The binder covered a patch made of two helical stretches and the loop that follows the second, on a putative Hpt domain protein from Clostridia. The helices presented a mix of aromatic and charged side chains, while the loop ran from a tyrosine and an isoleucine through small residues to a glutamate.

Target sequence: MELKTFYENLGADYNIVLRRLLRESLIYKYLNMLIKDPSFETLQNAVESEDFEEIFRAAHTIKGMALNLELPPLAAAASDLTEYLRYITSGEADISVVKEKYEKIRNEYETVLKLME

Starting antibody Fv: VH: QVQLQQSGPRLVRPSQTLSLTCAISGDSISGPNVRLSWIRQSPSRGLEWLGRTSPRNSSKNDYAVSVKSRITVNPDTSRNQFTLQLNSVTPEDTALYYCARLRRVEILGTYILFEYWGQGTLVTVSS VL: QSALTQPASVSGSPGQSITISCTGTSSDIGKYNDVNWYQQHPDKAPKVLLYEDSKRASGVSSRFSGSKSGNTASLTISGLQAEDQADYHCSSYFPFTPTVFGGGTKLTVL

Co-folded model of the target and the binder:
């Protein structure tokens, strides 16, 4: 999939994306850094172990990377999980809700993996 | 307008239980996104967070490590209030006690952790 | 539970800018923690000024600004006014953990 088509499928104006990130070769470099970053694996492991603090840290990092790379769906999915966890009490934490929100993150991350194949 | 009104004794003997009540007016505590805390203030320690509860999910509250073995925070949705119980008090528990409530900022999708505060209750622990 | 480090006092003249620091360990203040700032006048409860490091609470003047770098958060008050004379507290929050407060800073407006 071409990079322009990928970003347009995300609902982005590719000319704006290219101006912010400079050029296609640099965008591919940063996307490659995202898929090599351990944060997604960390998030997956934290969800499996029900470690809510680590889930928050990993999702927060993924949100930051997604924003820097102009990936609004991934950023929104990561934000949905971080905002769910940020101010709830321990009694409110629900692993089923976390898993549902995590799956949205995983799906958006997989679209980036597909692009980079 | 959300207001928090505190009540409870001002003098407690060592080894007894300190009990304070915080009554909320202007909004229900039985709704979603309600998170309630107790905070105390002393000259030697400044502000010190003690614990928080969510009335809808109060079976597991969060407590400060320093008081975890002695503290209970109980919501009472029928009276729209919540209480602090601190067992086995010592003179080191002498402080100005506040209740506080977090505010949900709907349009921003975020929270202000301690937007609403009670007036404070000065509790002295002395024989 | 650890406390955040604030200067005990700061002072400034009307119209000047002052900055109050709030320093913790990397687990107290860092990338993931939310820092809040509270103003407390004598005999009154604290009032939130800033939340999530730099966001102003409703009705708070743009003269109050916040930042966070490394393990230090900062509150800056520009255009200092007499009514700014108060105690200022920082706090740091991370989900499921205790909120940690600083020791407080007394601001004197000369």
């Amino acid at each position: 999939m071409e990079l322009k088509t990928f970003y347009e499928n995300l609902g982005a104006d590719y000319n704006i994306v290219l101006r912010r990130l400079l050029r296609e070769s640099l965008i591919y470099k940063y996307l490659n850094m995202l898929i090599k970053d351990p944060s997604f694996e960390t998030l997956q492991n934290a969800v499996e172990s029900e470690d809510f603090e680590e889930i928050f840290r990993a999702a927060h990092t993924i949100k930051g990377m997604a924003l820097n790379l102009e990936l609004p769906p991934l950023a929104a999915a990561a934000s949905d999980l971080t905002e769910y966890l940020r101010y709830i009490t321990s009694g409110e934490a629900d692993i089923s809700v976390v898993k549902e929100k995590y799956e949205k993150i995983r799906n958006e991350y997989e679209t980036v993996l597909k692009l980079m194949e | 307008q959300v207001q928090l009104q505190q009540s409870g004794p001002r003098l407690v003997r060592p080894s007894q239980t300190l009990s304070l009540t915080c009554a909320i007016s202007g909004d229900s505590i039985s709704g979603p996104n309600v998170r309630l805390s107790w905070i105390r203030q002393s000259p030697s320690r400044g502000l010190e967070w003690l614990g928080r509860t969510s009335p809808r999910n109060s079976s597991k509250n969060d407590y400060a490590v320093s008081v975890k073995s002695r503290i209970t925070v109980n919501p009472d949705t029928s009276r729209n209030q919540f209480t602090l119980q601190l067992n086995s008090v010592t003179p080191e528990d002498t402080a100005l006690y506040y209740c506080a409530r977090l505010r949900r900022v709907e349009i921003l999708g975020t929270y202000i952790l301690f937007e609403y505060w009670g007036q404070g209750t000065l509790v002295t622990v002395s024989s | 539970q650890s406390a955040l480090t604030q200067p005990a006092s700061v002072s400034g003249s009307p119209g000047q800018s002052i900055t109050i620091s709030c320093t913790g360990t990397s687990s107290d203040i860092g990338k993931y923690n939310d820092v809040n700032w509270y103003q407390q006048h004598p005999d009154k409860a604290p009032k939130v000024l800033l939340y999530e490091d730099s966001k102003r609470a409703s009705g708070v003047s743009s003269r109050f600004s916040g930042s966070k770098s490394g393990n230090t958060a900062s509150l800056t008050i520009s255009g200092l006014q007499a009514e700014d004379q108060a105690d200022y507290h920082c706090s740091s929050y991370f989900p499921f953990t205790p909120t940690v407060f600083g020791g407080g800073t007394k601001l004197t407006v000369l």

Numbering is sequential along each chain and follows no antibody scheme. All structures and rankings here were computed, and any effect on binding would have to be confirmed by experiment. Each mutant was built on, and compared with, the incumbent, meaning the highest-ranked design up to that point.

The first mutant carried light-chain Tyr93→Met, in CDR-L3. The tyrosine had rested against target Arg86 and Tyr87 and hydrogen-bonded to the Arg86 backbone. The mutant ranked far lower than the starting design, and it could not be placed reliably on the target. Methionine has neither the flat ring nor the hydroxyl, so it probably gave up both the packing and the bond.

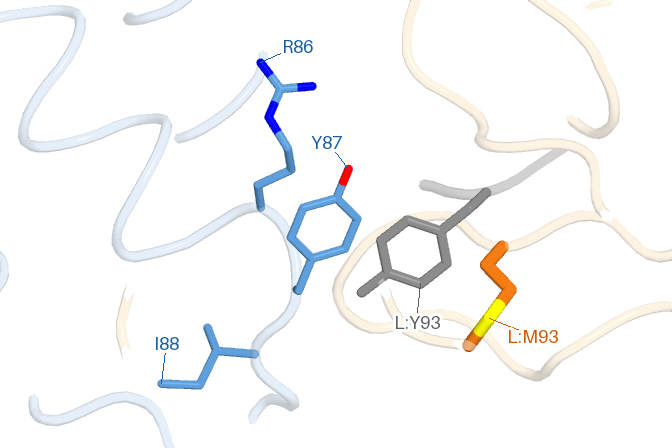
Light-chain Tyr93→Met, with the old side chain in gray, the new one in orange, and target Arg86, Tyr87 and Ile88 in blue. Each close-up shows one of several predicted models, with close polar atoms joined by dashes; the text follows the consensus of the predictions, so the two can differ.

Next came heavy-chain Tyr111→Trp + light-chain Tyr32→Asn. Tyr111, in CDR-H3, had touched target Tyr87, while Tyr32, in CDR-L1, had lain against target Arg57 and His60 and hydrogen-bonded to Thr61. This pair also ranked far lower, with no dependable model of the complex. Tryptophan may have been too bulky, or asparagine too short to reach the helix, but neither substitution was tested alone.

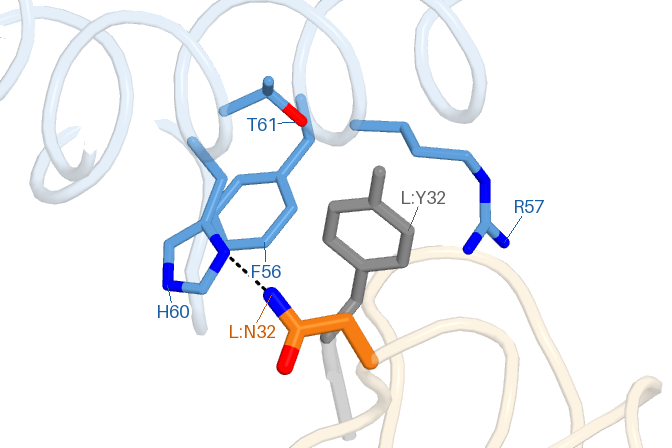
Light-chain Tyr32→Asn beside target Phe56, Arg57, His60 and Thr61.

Another mutant combined heavy-chain Ser54→Val + light-chain Phe94→Gly. The CDR-H2 serine had contacted target Thr89 and hydrogen-bonded to Glu92, and the CDR-L3 phenylalanine had covered target Glu53, Phe56 and Arg57. The combination ranked much lower than the incumbent, and its position on the target was uncertain. Valine cannot make the serine's side-chain hydrogen bond, and glycine removes a ring while loosening the backbone. Either loss could have been responsible.

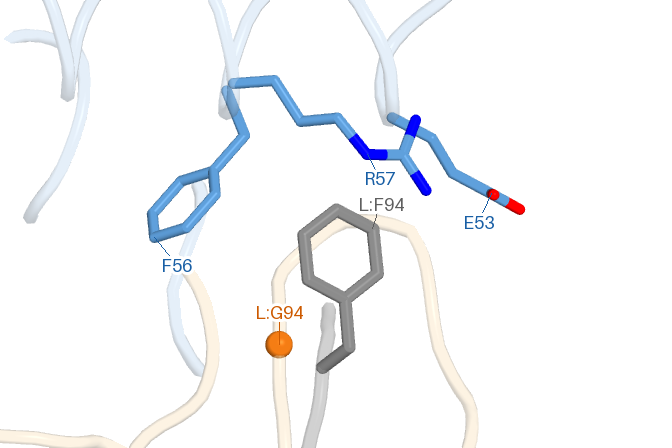
Light-chain Phe94→Gly, overlaid on the incumbent's pose, with target Glu53, Phe56 and Arg57.

Heavy-chain Arg35→Phe + light-chain Pro95→Asp altered CDR-H1 and CDR-L3 together. The arginine had run along target Tyr87, Ile88 and Thr89, with a hydrogen bond to the Tyr87 backbone and a salt bridge to Glu92. The proline had sat against target Phe56, Leu85 and Arg86. A far lower ranking followed, and no trustworthy arrangement of the complex emerged. Losing the arginine's polar links and placing a charge against a largely nonpolar spot were both plausible causes, which this mutant could not separate.

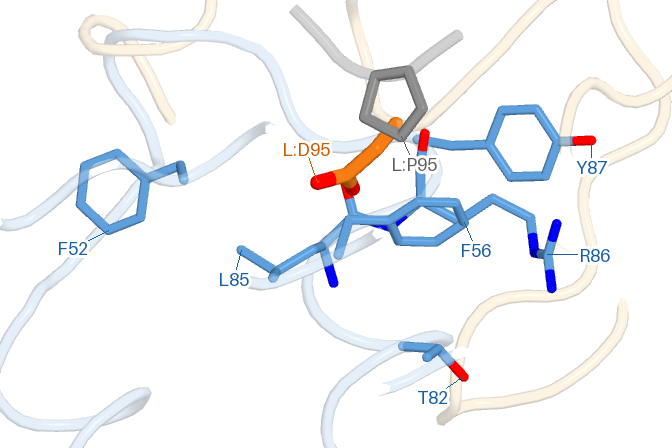
Light-chain Pro95→Asp, overlaid on the incumbent's pose, among target residues including Phe56, Leu85 and Arg86.

Heavy-chain Thr53→Val changed a CDR-H2 residue that had only grazed target Thr89. It ranked far lower, leaving the binder without a well-defined placement. So marginal a contact did not explain the result. Valine is nearly the same shape as threonine, so the missing hydroxyl may have helped to organize the binder's own loop.

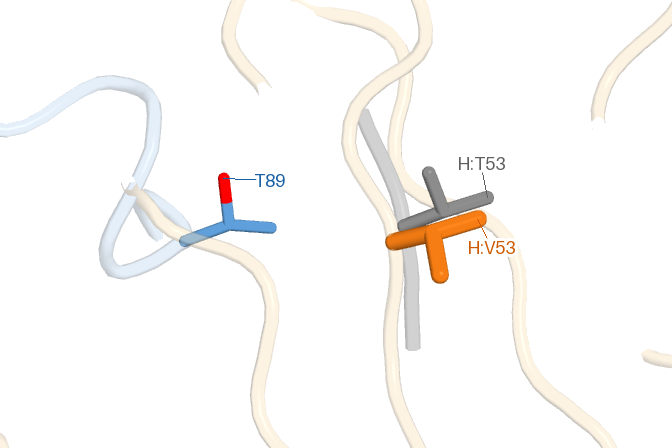
Heavy-chain Thr53→Val, overlaid on the incumbent's pose, next to target Thr89.

In light-chain Phe96→Asn, the replaced CDR-L3 ring had been surrounded by target Phe52, Glu53 and Leu85 from the helices and Ile88, Thr89, Ser90 and Ala93 from the loop. The incumbent ranked far higher than this mutant, whose contacts could not be modelled with confidence. The phenylalanine appeared to fill a largely hydrophobic recess where helices and loop meet, a space that a small polar amide would fill poorly.

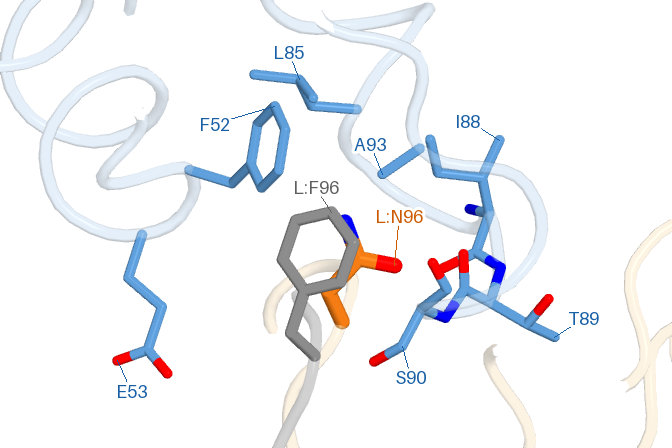
Light-chain Phe96→Asn, overlaid on the incumbent's pose, with target residues including Phe52, Leu85, Ile88 and Ala93.

Light-chain Pro95→Phe returned to the proline that had touched target Phe56, Leu85 and Arg86. The mutant ranked much lower and yielded no reliable complex. Hydrophobic character alone was apparently insufficient here. The large ring may have crowded the site, and the loop may have depended on proline's restricted backbone.

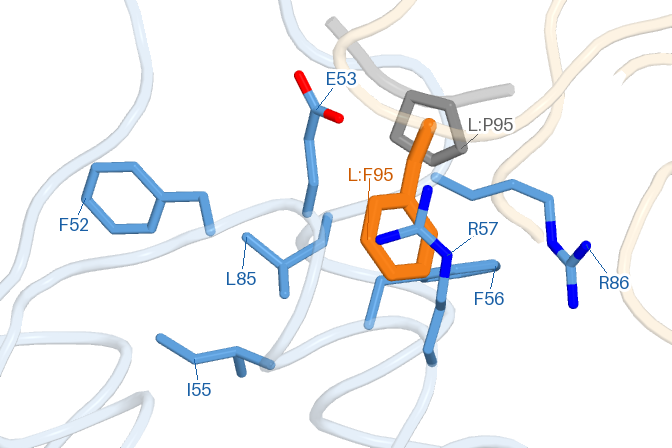
Light-chain Pro95→Phe, overlaid on the incumbent's pose, near target residues including Phe52, Phe56, Leu85 and Arg86.

Heavy-chain Arg35→Phe was then made alone, replacing the side chain that had spanned target Tyr87 to Thr89 and paired with Glu92. It ranked far lower, so this substitution was harmful even with light-chain Pro95 intact. No clear placement was available to show why. The rigid ring may have fitted too poorly against the target loop to make up for the lost polar contacts.

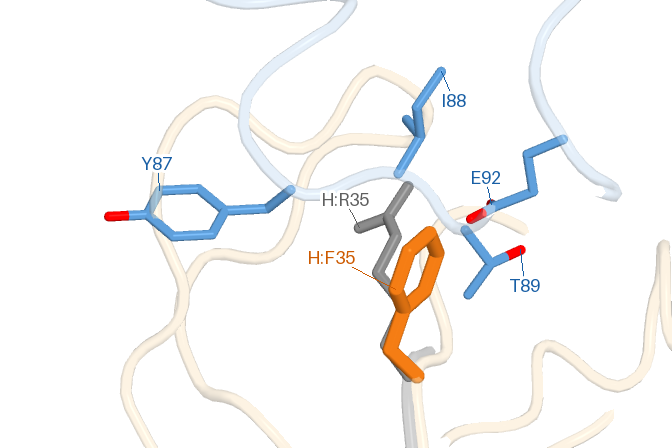
Heavy-chain Arg35→Phe, overlaid on the incumbent's pose, with target Tyr87, Ile88, Thr89 and Glu92.

Light-chain Pro95→Ser put a small polar residue where the proline had met target Phe56, Leu85 and Arg86. Again the ranking was far lower, and the binding geometry was unresolved. Serine was unlikely to crowd anything, which pointed to the loss of proline itself: its compact nonpolar ring, its hold on the shape of CDR-L3, or both.

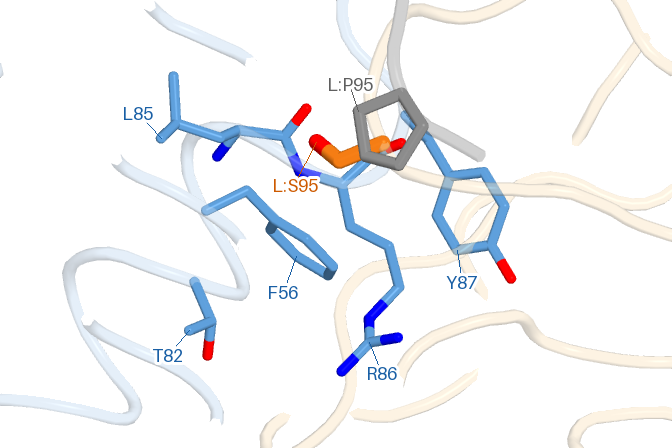
Light-chain Pro95→Ser, overlaid on the incumbent's pose, facing target residues including Phe56, Leu85 and Arg86.

Heavy-chain Arg35→Leu replaced the arginine that had lain along target Tyr87, Ile88 and Thr89 and bonded to the Tyr87 backbone and Glu92. This mutant ranked far higher and became the incumbent. Leucine packed against target Ile88, and the neighboring contacts shifted. Heavy-chain Ser54 gained hydrogen bonds to the backbone and side chain of target Thr89, and heavy-chain Arg56 replaced Asn57 in touching target Glu92. Heavy-chain framework residue Asp62 lost its hydrogen bonds to target Ser90. A medium-sized aliphatic side chain probably suited Ile88 better than long, charged arginine or bulky phenylalanine, letting the target loop settle against CDR-H2.

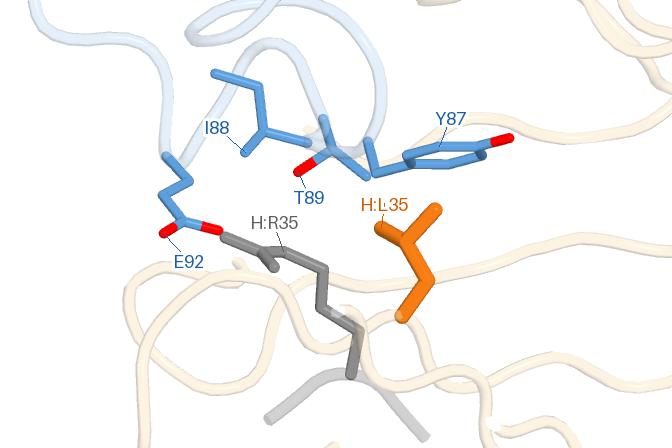
Heavy-chain Arg35→Leu with target Tyr87, Ile88, Thr89 and Glu92.

With heavy-chain Leu35 carried forward, the next mutant added light-chain Asp34→Gly + Pro95→Val. The CDR-L1 aspartate had formed a salt bridge with target Arg86 and a hydrogen bond with Tyr87, and the proline had touched target Phe56 and Arg86. The pair ranked far lower than the new incumbent and could not be positioned with any certainty. Losing the carboxylate was plausibly costly, but the other Pro95 mutants had all fared badly too, so the aspartate's share remained unknown.

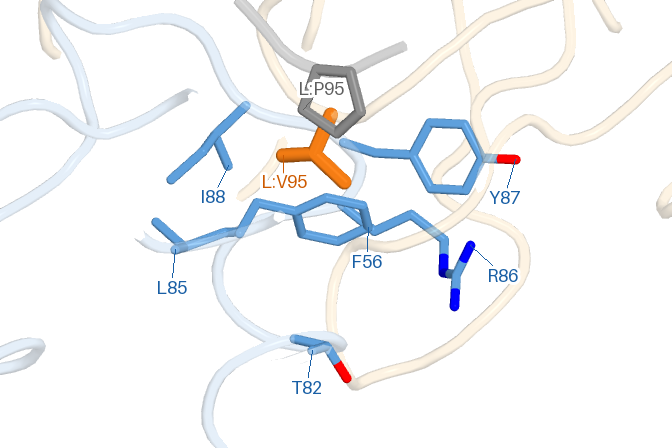
Light-chain Pro95→Val, overlaid on the incumbent's pose, with target residues including Phe56, Arg86 and Tyr87.

Light-chain Phe94→Glu introduced an acid where the ring had covered target Glu53, Phe56 and Arg57. It ranked much lower. The glutamate made a salt bridge with Arg57 but also sat close to the negative charge of Glu53. Hydrogen bonds were lost elsewhere, from heavy-chain Ser54 to target Thr89 and from light-chain Asp34 to target Tyr87. Repulsion and the loss of aromatic packing likely outweighed the new ion pair.

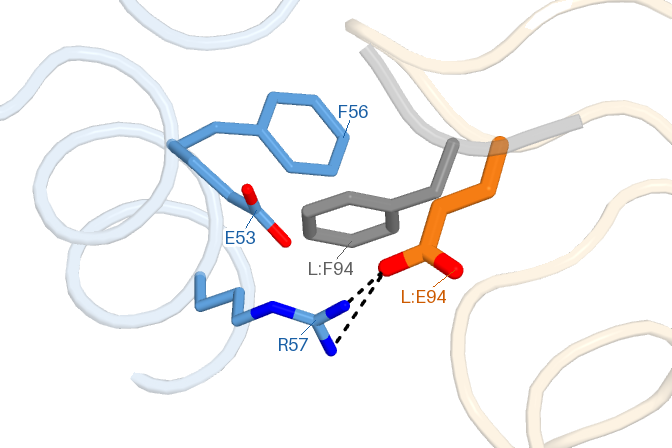
Light-chain Phe94→Glu beside target Glu53, Phe56 and Arg57.

Heavy-chain Thr53→Val + light-chain Phe94→Met changed the threonine at the edge of target Thr89 and the ring over target Glu53, Phe56 and Arg57. The result was a far lower ranking, without a credible model of the interface. The valine had already been damaging alone in the starting design, so this mutant said little about whether methionine could stand in for phenylalanine.

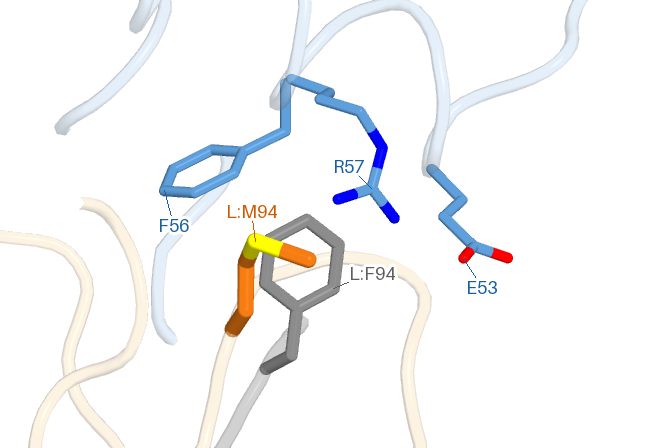
Light-chain Phe94→Met, overlaid on the incumbent's pose, with target Glu53, Phe56 and Arg57.

Light-chain Tyr32→Gln + Thr97→Arg altered two residues facing the same helix. The tyrosine had contacted target Arg57, His60 and Thr61, hydrogen-bonding to Thr61, and the CDR-L3 threonine had touched target Glu53. The mutant ranked higher and took over as the incumbent. Glutamine kept the Thr61 bond and the packing against Arg57 and His60, and it added hydrogen bonds to His60 and the Arg57 backbone. The new arginine stayed against Glu53 and formed a salt bridge with it. Both substitutions looked complementary to this polar face, but their contributions were not separated.

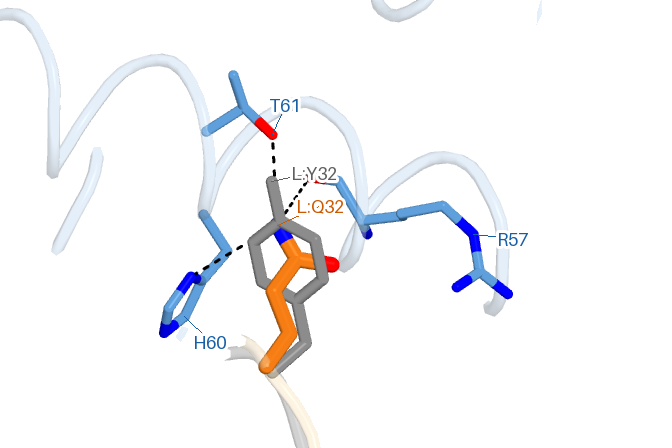
Light-chain Tyr32→Gln with target Arg57, His60 and Thr61.

The best design overall therefore carried heavy-chain Arg35→Leu + light-chain Tyr32→Gln + light-chain Thr97→Arg. It ranked far higher than the start, and its interface was predicted with confidence.

Final sequence: VH: QVQLQQSGPRLVRPSQTLSLTCAISGDSISGPNVLLSWIRQSPSRGLEWLGRTSPRNSSKNDYAVSVKSRITVNPDTSRNQFTLQLNSVTPEDTALYYCARLRRVEILGTYILFEYWGQGTLVTVSS VL: QSALTQPASVSGSPGQSITISCTGTSSDIGKQNDVNWYQQHPDKAPKVLLYEDSKRASGVSSRFSGSKSGNTASLTISGLQAEDQADYHCSSYFPFRPTVFGGGTKLTVL

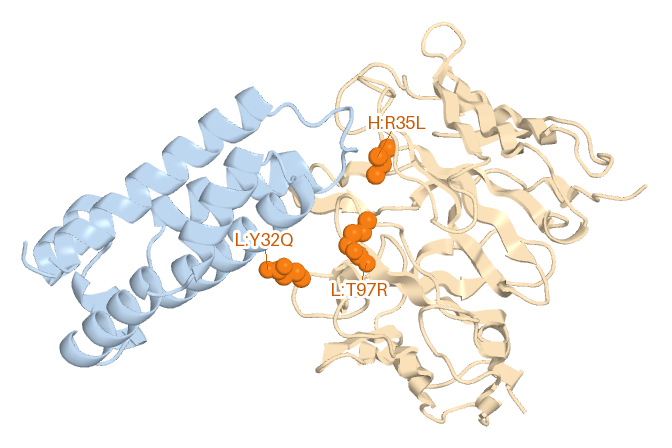
The whole final complex, with the target in pale blue, the binder in pale orange, and the side chains that differ from the start as orange spheres.

Against this target, the predictions favored a nonpolar CDR-L3 core: light-chain Tyr93 at target Arg86 and Tyr87, light-chain Phe94 and Pro95 around target Phe56, and light-chain Phe96 between the helices and the loop. At heavy-chain position 35, facing target Ile88, they preferred leucine to arginine or phenylalanine. Along the polar helix face they favored light-chain Gln32 and Arg97 as a pair, offering hydrogen bonds around target His60 and a positive charge for Glu53. The best design also kept light-chain Asp34 at target Arg86, heavy-chain Ser54 at target Thr89 and Glu92, and heavy-chain Leu102, Tyr111 and Leu113 around target Tyr87, although none of these was tested alone. The rankings argued against removing the CDR-L3 aromatic rings, replacing light-chain Pro95, placing an acid at light-chain position 94 beside target Glu53, or exchanging heavy-chain Thr53 for valine, however slight its contact with the target.